The target was a DUF488 domain-containing protein from unclassified Candidatus Rokubacteria.

Target sequence: MIRTKRIYEPGQIQDGNRVLVMRLWPRGIRKETVDLWLRDLGADPANIKAWKAGRLEWPEMRRRYLAGLRRPEAQASLAKLRALARLGRVTLLCSCEDETRCHRGLLKQALNRAPRRTQKHAGGTDP

Starting nanobody, the binder (numbered sequentially, without an antibody scheme): QVQLVESGGGLVQPGRSLRLSCAASGYNIFVNKVAWYRQAPGKQRELVASIDPLGETDYADSVKGRFTISRDNGKNTVYLQMNSLKPEDTAVYYCNVSSLDYWGQGTQVTVSS

A model of the two together, with the target as the first chain:
């Protein structure tokens, strides 16, 4: 199961695997605070800056982040997170205050959804 | 309750080997990064080696090529194989579950003629 937390909130044993998903290391955080740093799942720093400055609206920020997840390196990191979630709990960390308005919330939603299965073989007519 | 118990330390001559073990109970340590630290008298603790949840390892420059961190999937145990030991490796060695700040009590390694 994938959970989220702000990196500045205290760590707890219930967090399980603590994974930082930021492109840049957050100021004031020691490396020992996280178990893994998956930079390729961080939001683009330029988009974060524009969002914080009010120059970028949330729907466009969301669209850009989700599009960026299609990159091969981001997909490789997503596969790693899915594998780790089978070991135990995973908590995604970033610095944003509001999970509903940041990439860690989008990432949690994407990772907690079951893969869609289609009946390609059963529904096909092989010649 | 998480407990970490280090073992395998001792007194050895330079050039010899030791294998340290860190056995954990009450928690699956494969979920987290596990590290070995050491502390010599009058010095700060320093990172020696780490193994992350993906099995990737990292080492301090002073031990690269001589020390190997590994883990046993079935025993909830992390190891530090220490080869070609030198007097400057003398320290108390601690294992640590990084993000939870859990420490064992340490095991003494002394490398001396």
């Amino acid at each position: 199961m994938i959970r989220t937390k702000r990196i500045y909130e205290p760590g707890q044993i219930q967090d399980g695997n603590r994974v930082l998903v930021m492109r840049l290391w957050p100021r004031g955080i020691r490396k020992e605070t996280v178990d893994l740093w998956l930079r390729d799942l961080g939001a683009d720093p330029a988009n974060i800056k524009a969002w914080k400055a009010g120059r970028l609206e949330w729907p466009e920020m969301r669209r850009r982040y989700l599009a960026g997840l299609r990159r091969p390196e981001a997909q490789a990191s997503l596969a790693k997170l899915r594998a780790l979630a089978r070991l135990g709990r995973v908590t995604l960390l970033c610095s944003c205050e509001d999970e509903t308005r940041c990439h860690r919330g989008l990432l949690k939603q994407a990772l907690n959804r079951a893969p869609r299965r289609t009946q390609k073989h059963a529904g096909g007519t092989d010649p | 309750q998480v407990q970490l118990v280090e073992s395998g330390g001792g007194l050895v001559q330079p050039g010899r080997s030791l294998r340290l073990s860190c056995a954990a109970s009450g928690y699956n340590i494969f979920v987290n990064k596990v590290a070995w630290y050491r502390q010599a008298p009058g010095k700060q603790r320093e990172l020696v080696a780490s193994i992350d949840p993906l099995g990737e390892t990292d080492y301090a420059d002073s031990v690269k090529g001589r020390f190997t961190i590994s883990r046993d999937n079935g025993k909830n145990t992390v190891y530090l194989q220490m080869n070609s030991l030198k007097p400057e490796d003398t320290a108390v060695y601690y294992c640590n579950v990084s993000s939870l700040d859990y420490w064992g009590q340490g095991t003494q390694v002394t490398v001396s003629s």

All structures and binding outcomes described here were computed, and none was measured.

## Mutant 1

The p.Asn32Leu/p.Ser98Thr binder was predicted to engage the target far less strongly than the parent sequence, the best design so far. In the parent, CDR1 residue Asn32 hydrogen-bonded to target Asp35 and the backbone of target Gly16, while Ser98 in CDR3 only grazed target Glu32. The mutant could not be placed reliably. Leucine's side chain cannot form hydrogen bonds, making it the likelier culprit, though neither replacement was tested alone.

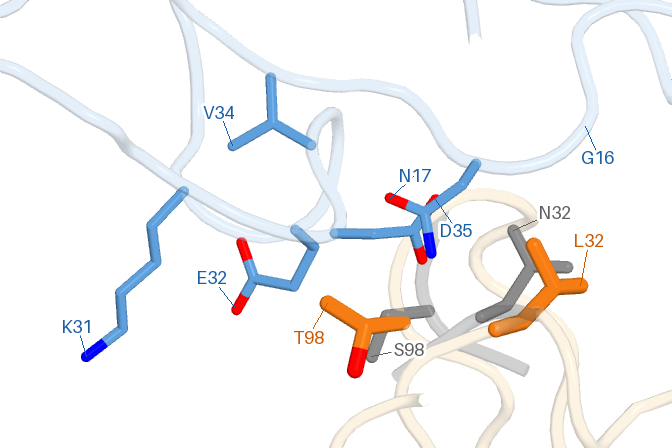
Binder p.Asn32Leu/p.Ser98Thr near target Gly16, Glu32 and Asp35, with old side chains gray, new ones orange and target residues blue. The close-ups each come from a single predicted structure, whose polar contacts are dashed; some don't hold up in repeat predictions, and the text doesn't count them.

## Mutant 2

Upon p.Ser99Lys, the complex was predicted to form much less readily. Binder Ser99, in CDR3, had rested against target Arg18 and Val34, hydrogen-bonded to Asp35 and paired backbones with Glu32. No dependable binding arrangement emerged with lysine, which may have been too long for this site and repelled by Arg18.

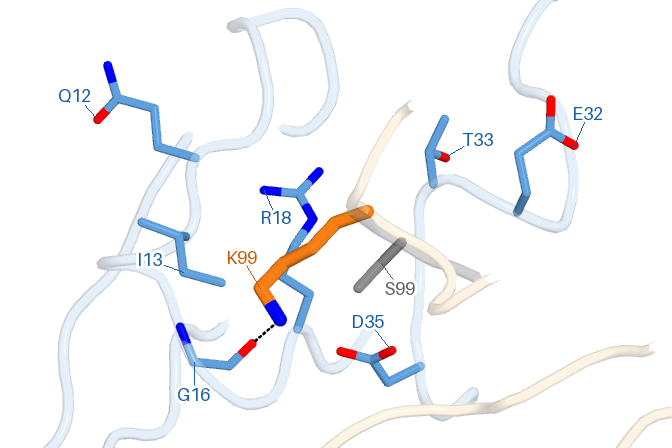
Binder p.Ser99Lys near target Arg18, Glu32 and Asp35.

## Mutant 3

Modelling placed p.Leu54Val/p.Leu100Met far below the parent sequence. Binder Leu54, in CDR2, had nestled against target Leu36, Lys80 and Leu84, and Leu100, in CDR3, against target Gln12 and Ile13. The mutant's position was uncertain. Both replacements were hydrophobic, so shape probably mattered: valine has less reach, and methionine is more flexible.

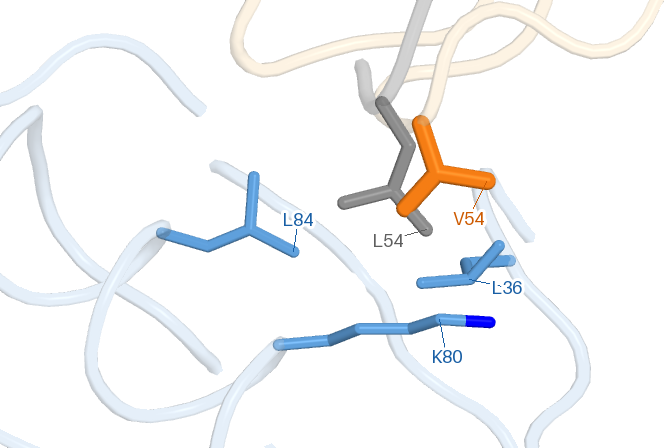
Binder p.Leu54Val near target Leu36, Lys80 and Leu84.

## Mutant 4

Following p.Val31Leu/p.Leu100Asn, predicted binding was reduced. In CDR1, binder Leu31 kept valine's backbone hydrogen bond to target Asn17, but packed against Leu87 and Gly88 instead of Gly16 and Asn17. Binder Asn100 hydrogen-bonded to the target's Gln12 backbone and still touched Ile13, now joined by binder Tyr102. Setting a polar amide against that isoleucine may have cost more than the new contacts returned.

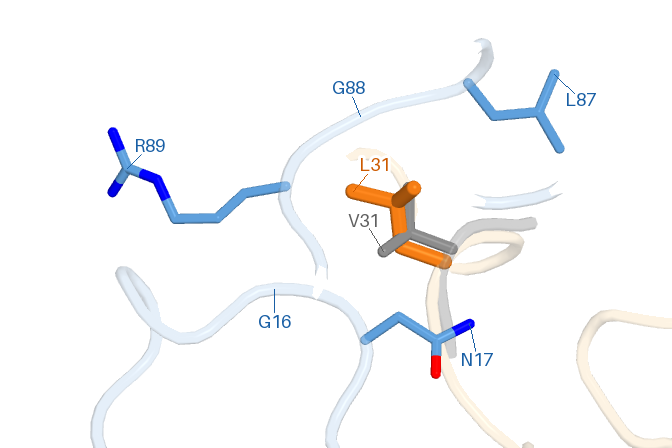
Binder p.Val31Leu near target Asn17, Leu87 and Gly88.

## Mutant 5

What p.Ser98Ala did to predicted binding was leave it about the same, so the parent sequence stayed. Alanine sat more closely against target Glu32, while binder Ser99 lost contact with target Arg18. The hydroxyl at binder position 98 appeared dispensable.

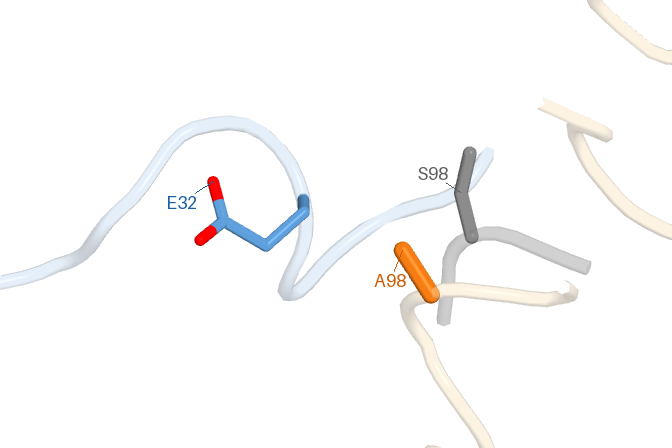
Binder p.Ser98Ala beside target Glu32.

## Mutant 6

The p.Lys33Ser/p.Ser99Trp binder was expected to engage the target far more weakly than its parent. In CDR1, Ser33 retained lysine's backbone hydrogen bond to target Asp35 and added one to that residue's backbone, but lost the packing and positive charge. Binder Trp99 spread across target Gly11, Gln12, Ile13, Arg18, Thr33 and Val34 and still bonded to Asp35, yet lost the backbone pairing with Glu32. Broader contact apparently could not offset these losses.

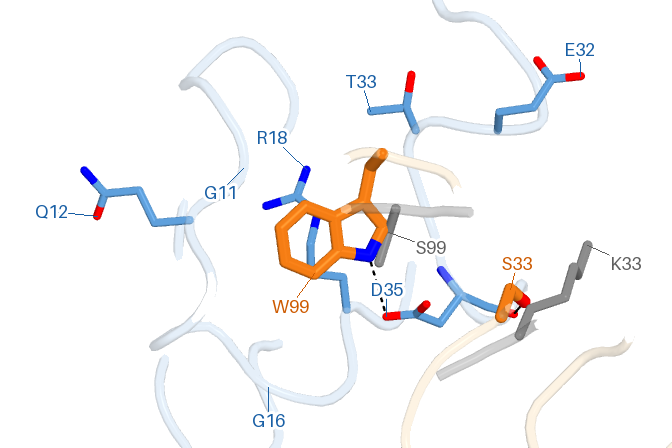
Binder p.Lys33Ser/p.Ser99Trp near target Arg18, Glu32 and Asp35.

## Mutant 7

With p.Phe30Asp/p.Pro53Leu, the modelled complex formed far less readily. Binder Phe30, in CDR1, had no consistent target contact, whereas Pro53, in CDR2, had lain against target Asn17, Asp35 and Leu36. The mutant found no convincing placement. Losing proline's compact, rigid ring could have disturbed that fit, although the added negative charge could also have contributed.

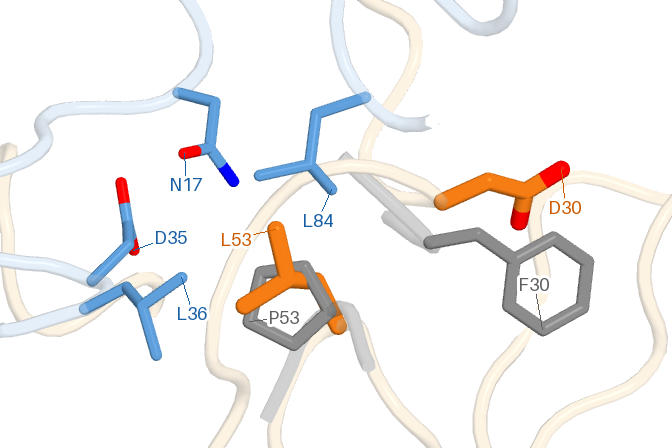
Binder p.Phe30Asp/p.Pro53Leu, with target Asn17, Asp35 and Leu36.

## Mutant 8

The prediction for p.Val31Tyr was roughly level with the parent sequence, which was retained. Tyrosine preserved the backbone hydrogen bond to target Asn17 and the contact with Gly16, while trading packing on Asn17 for Gly88. There seemed to be room for a ring, but little reward.

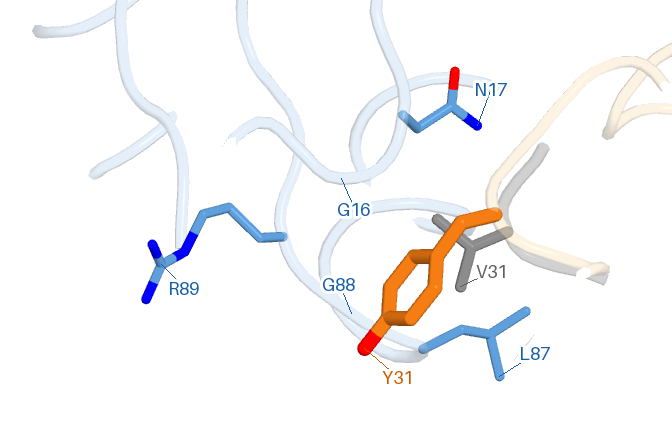
Binder p.Val31Tyr near target Gly16, Asn17 and Gly88.

## Mutant 9

Following p.Asp52Phe/p.Tyr102Gly, computed binding fell sharply. Binder Asp52, in CDR2, had packed against target Leu36, but phenylalanine only brushed Asp35 and Leu36. Glycine gave up CDR3 Tyr102's faint contact with target Ile13.

The binder also shifted. Its Tyr37, Pro53 and Leu54 gained contacts with target Glu32, Leu84 and Ala83, respectively, while its Val31 and Asn32 lost their packing on target Gly16, Asn17 and Asp35. Either the bulky ring or a loosened CDR3 might have unseated CDR1.

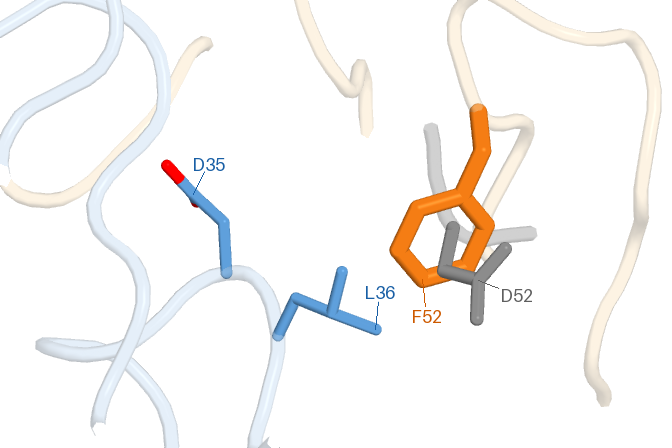
Binder p.Asp52Phe near target Asp35 and Leu36.

## Mutant 10

The predicted effect of p.Asn32Thr/p.Leu54Arg was to weaken binding greatly, and no trustworthy complex was obtained. Threonine may have been too short to bridge target Gly16 and Asp35. Arginine would have brought positive charge to the target's Leu36 and Leu84 patch, beside the like-charged Lys80. Either could explain the loss.

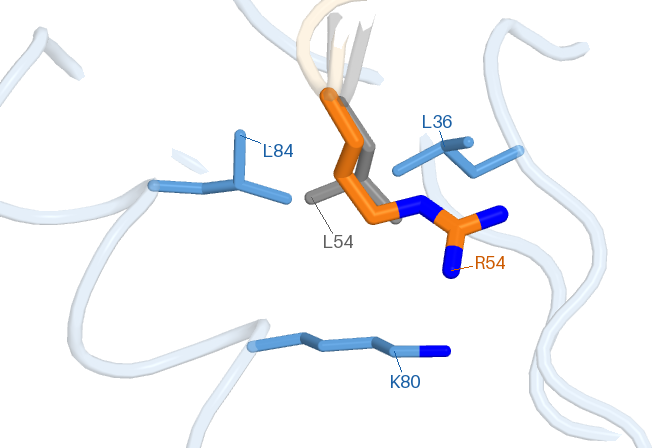
Binder p.Leu54Arg, overlaid on the parent's pose, near target Leu36, Lys80 and Leu84.

## Mutant 11

The p.Val31Leu/p.Asn32Lys binder was predicted to engage the target more strongly, and it became the parent sequence. Binder Leu31 gave up valine's Gly16 contact and backbone bond to Asn17, but packed against target Asn17, Leu84, Leu87 and Gly88. Binder Lys32 kept the hydrogen bond to the Gly16 backbone and formed a salt bridge with target Asp35.

Nearby, binder Tyr27 gained a hydrogen bond to the target's Ile13 backbone and binder Phe30 reached target Leu87, although binder Ser99 lost Arg18. Charge pairing and wider hydrophobic contact plausibly both helped, but their shares were not separated.

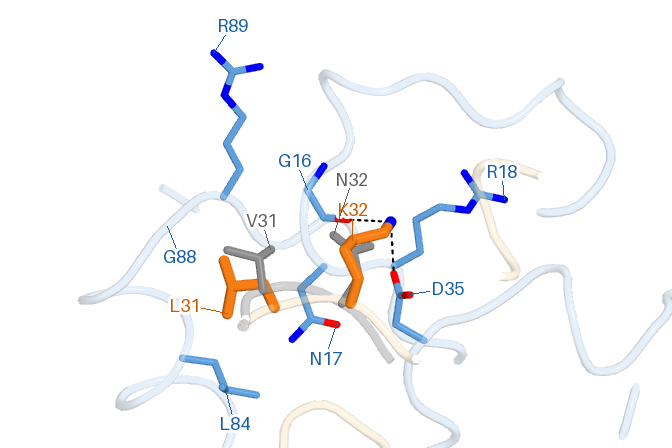
Binder p.Val31Leu/p.Asn32Lys near target Gly16, Asp35 and Leu84.

## Mutant 12

Upon p.Phe30Val/p.Ser98Gln, the complex was expected to form more readily, and both replacements were carried forward. Binder Val30 touched target Leu87 as phenylalanine had, and binder Gln98 lay against target Glu32 as serine had in this parent. These unchanged partners did not explain the gain.

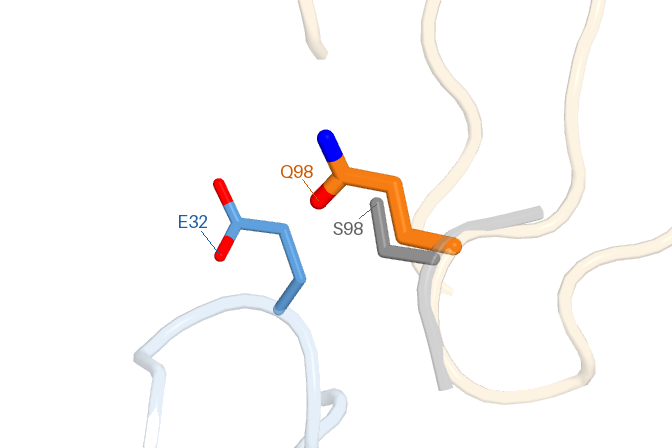
Binder p.Ser98Gln beside target Glu32.

## Mutant 13

Modelling put p.Gln98His/p.Tyr102Phe below the parent sequence. Binder His98 still met target Glu32, while Phe102 lost tyrosine's light touch on target Ile13. A flexible amide and the tyrosine hydroxyl may have suited this edge better, but such small contact differences left the cause unclear.

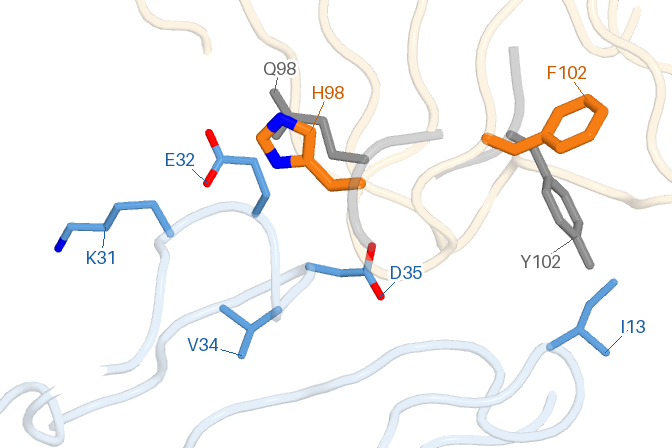
Binder p.Gln98His/p.Tyr102Phe near target Ile13 and Glu32.

## Mutant 14

Following p.Asp52Asn, predicted binding was enhanced, and this mutant became the parent sequence. Asparagine only skimmed target Asp35 and Leu36, whereas aspartate had packed on Leu36, so tighter contact was not the explanation. More likely, it relieved repulsion from Asp35 while preserving the side chain's size, which the earlier phenylalanine had not done.

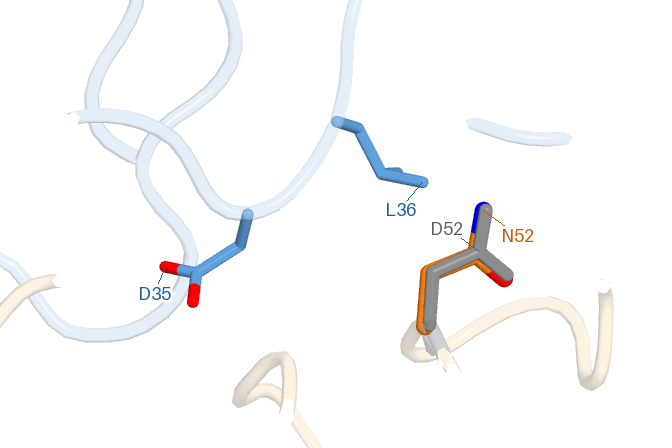
Binder p.Asp52Asn near target Asp35 and Leu36.

## Mutant 15

In the model, p.Glu56Asp left binding essentially as it was, and it was not adopted. Neither side chain at this CDR2 position made lasting contact with the target, and the charge was unchanged.

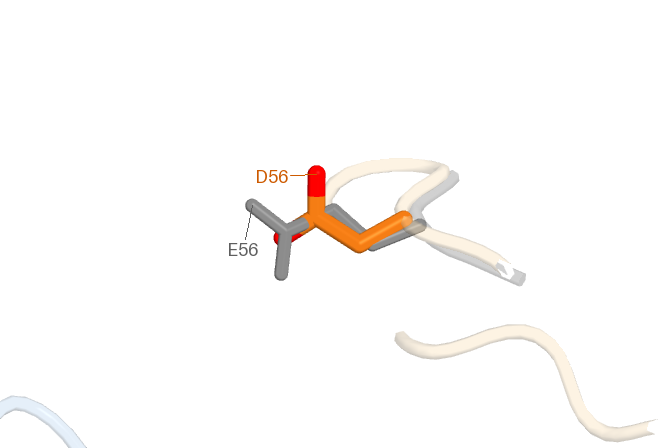
Binder p.Glu56Asp, with no target residue close enough to be drawn.

## Mutant 16

The p.Leu31Phe/p.Lys32Asn binder was predicted to engage the target far less strongly than the parent sequence. Binder Phe31 regained the backbone bond to target Asn17 and kept Leu87 and Gly88, but lost Leu84. Binder Asn32 hydrogen-bonded to target Gly16 and Asp35 without lysine's salt bridge, and binder Tyr27 lost its bond to target Ile13. Undoing much of mutant 11's contact network probably accounted for the drop.

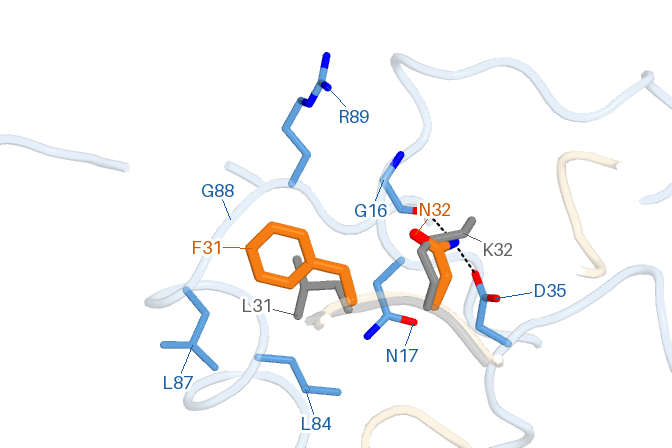
Binder p.Leu31Phe/p.Lys32Asn near target Asn17, Asp35 and Leu84.

## What the target favored

The best design was mutant 14, carrying p.Phe30Val/p.Val31Leu/p.Asn32Lys/p.Asp52Asn/p.Ser98Gln. Its interface was confidently modelled, and its predicted binding was far stronger than the starting nanobody's.

Final sequence: QVQLVESGGGLVQPGRSLRLSCAASGYNIVLKKVAWYRQAPGKQRELVASINPLGETDYADSVKGRFTISRDNGKNTVYLQMNSLKPEDTAVYYCNVQSLDYWGQGTQVTVSS

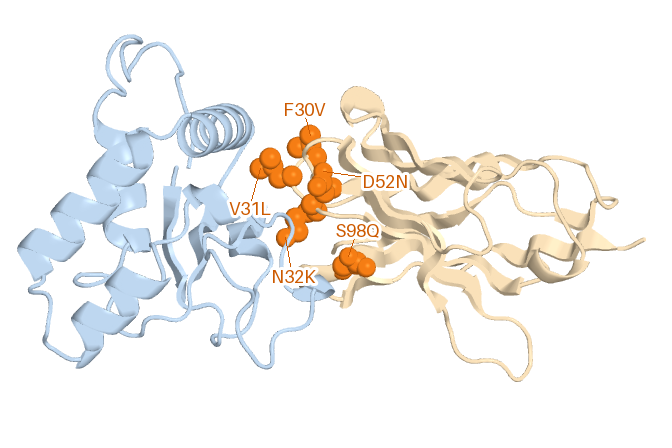
The final complex, with the target pale blue, the binder pale orange and side chains differing from the start as orange spheres.

The predictions favored a polar center around target Asp35. The binder supplied a salt bridge from Lys32, a backbone hydrogen bond from Lys33, a small hydrogen-bonding Ser99 that also paired with target Glu32, and neutral Asn52 nearby.

Around that center, they favored well-fitted hydrophobic side chains: binder Leu31 against target Leu84 and Leu87, Pro53 and Leu54 on the target's Leu36, Lys80 and Leu84 surface, and Tyr27, Leu100 and Tyr102 around target Ile13. Binder Val30 and Gln98 helped as a pair, while position 56 tolerated a shorter acid.

The predictions argued against negative charge at binder position 52 and lysine at 99. Less certainly, because these replacements came in pairs, they disfavored rings at 52 or 99, leucine or threonine at 32, and disturbing Pro53, Leu54 or Leu100.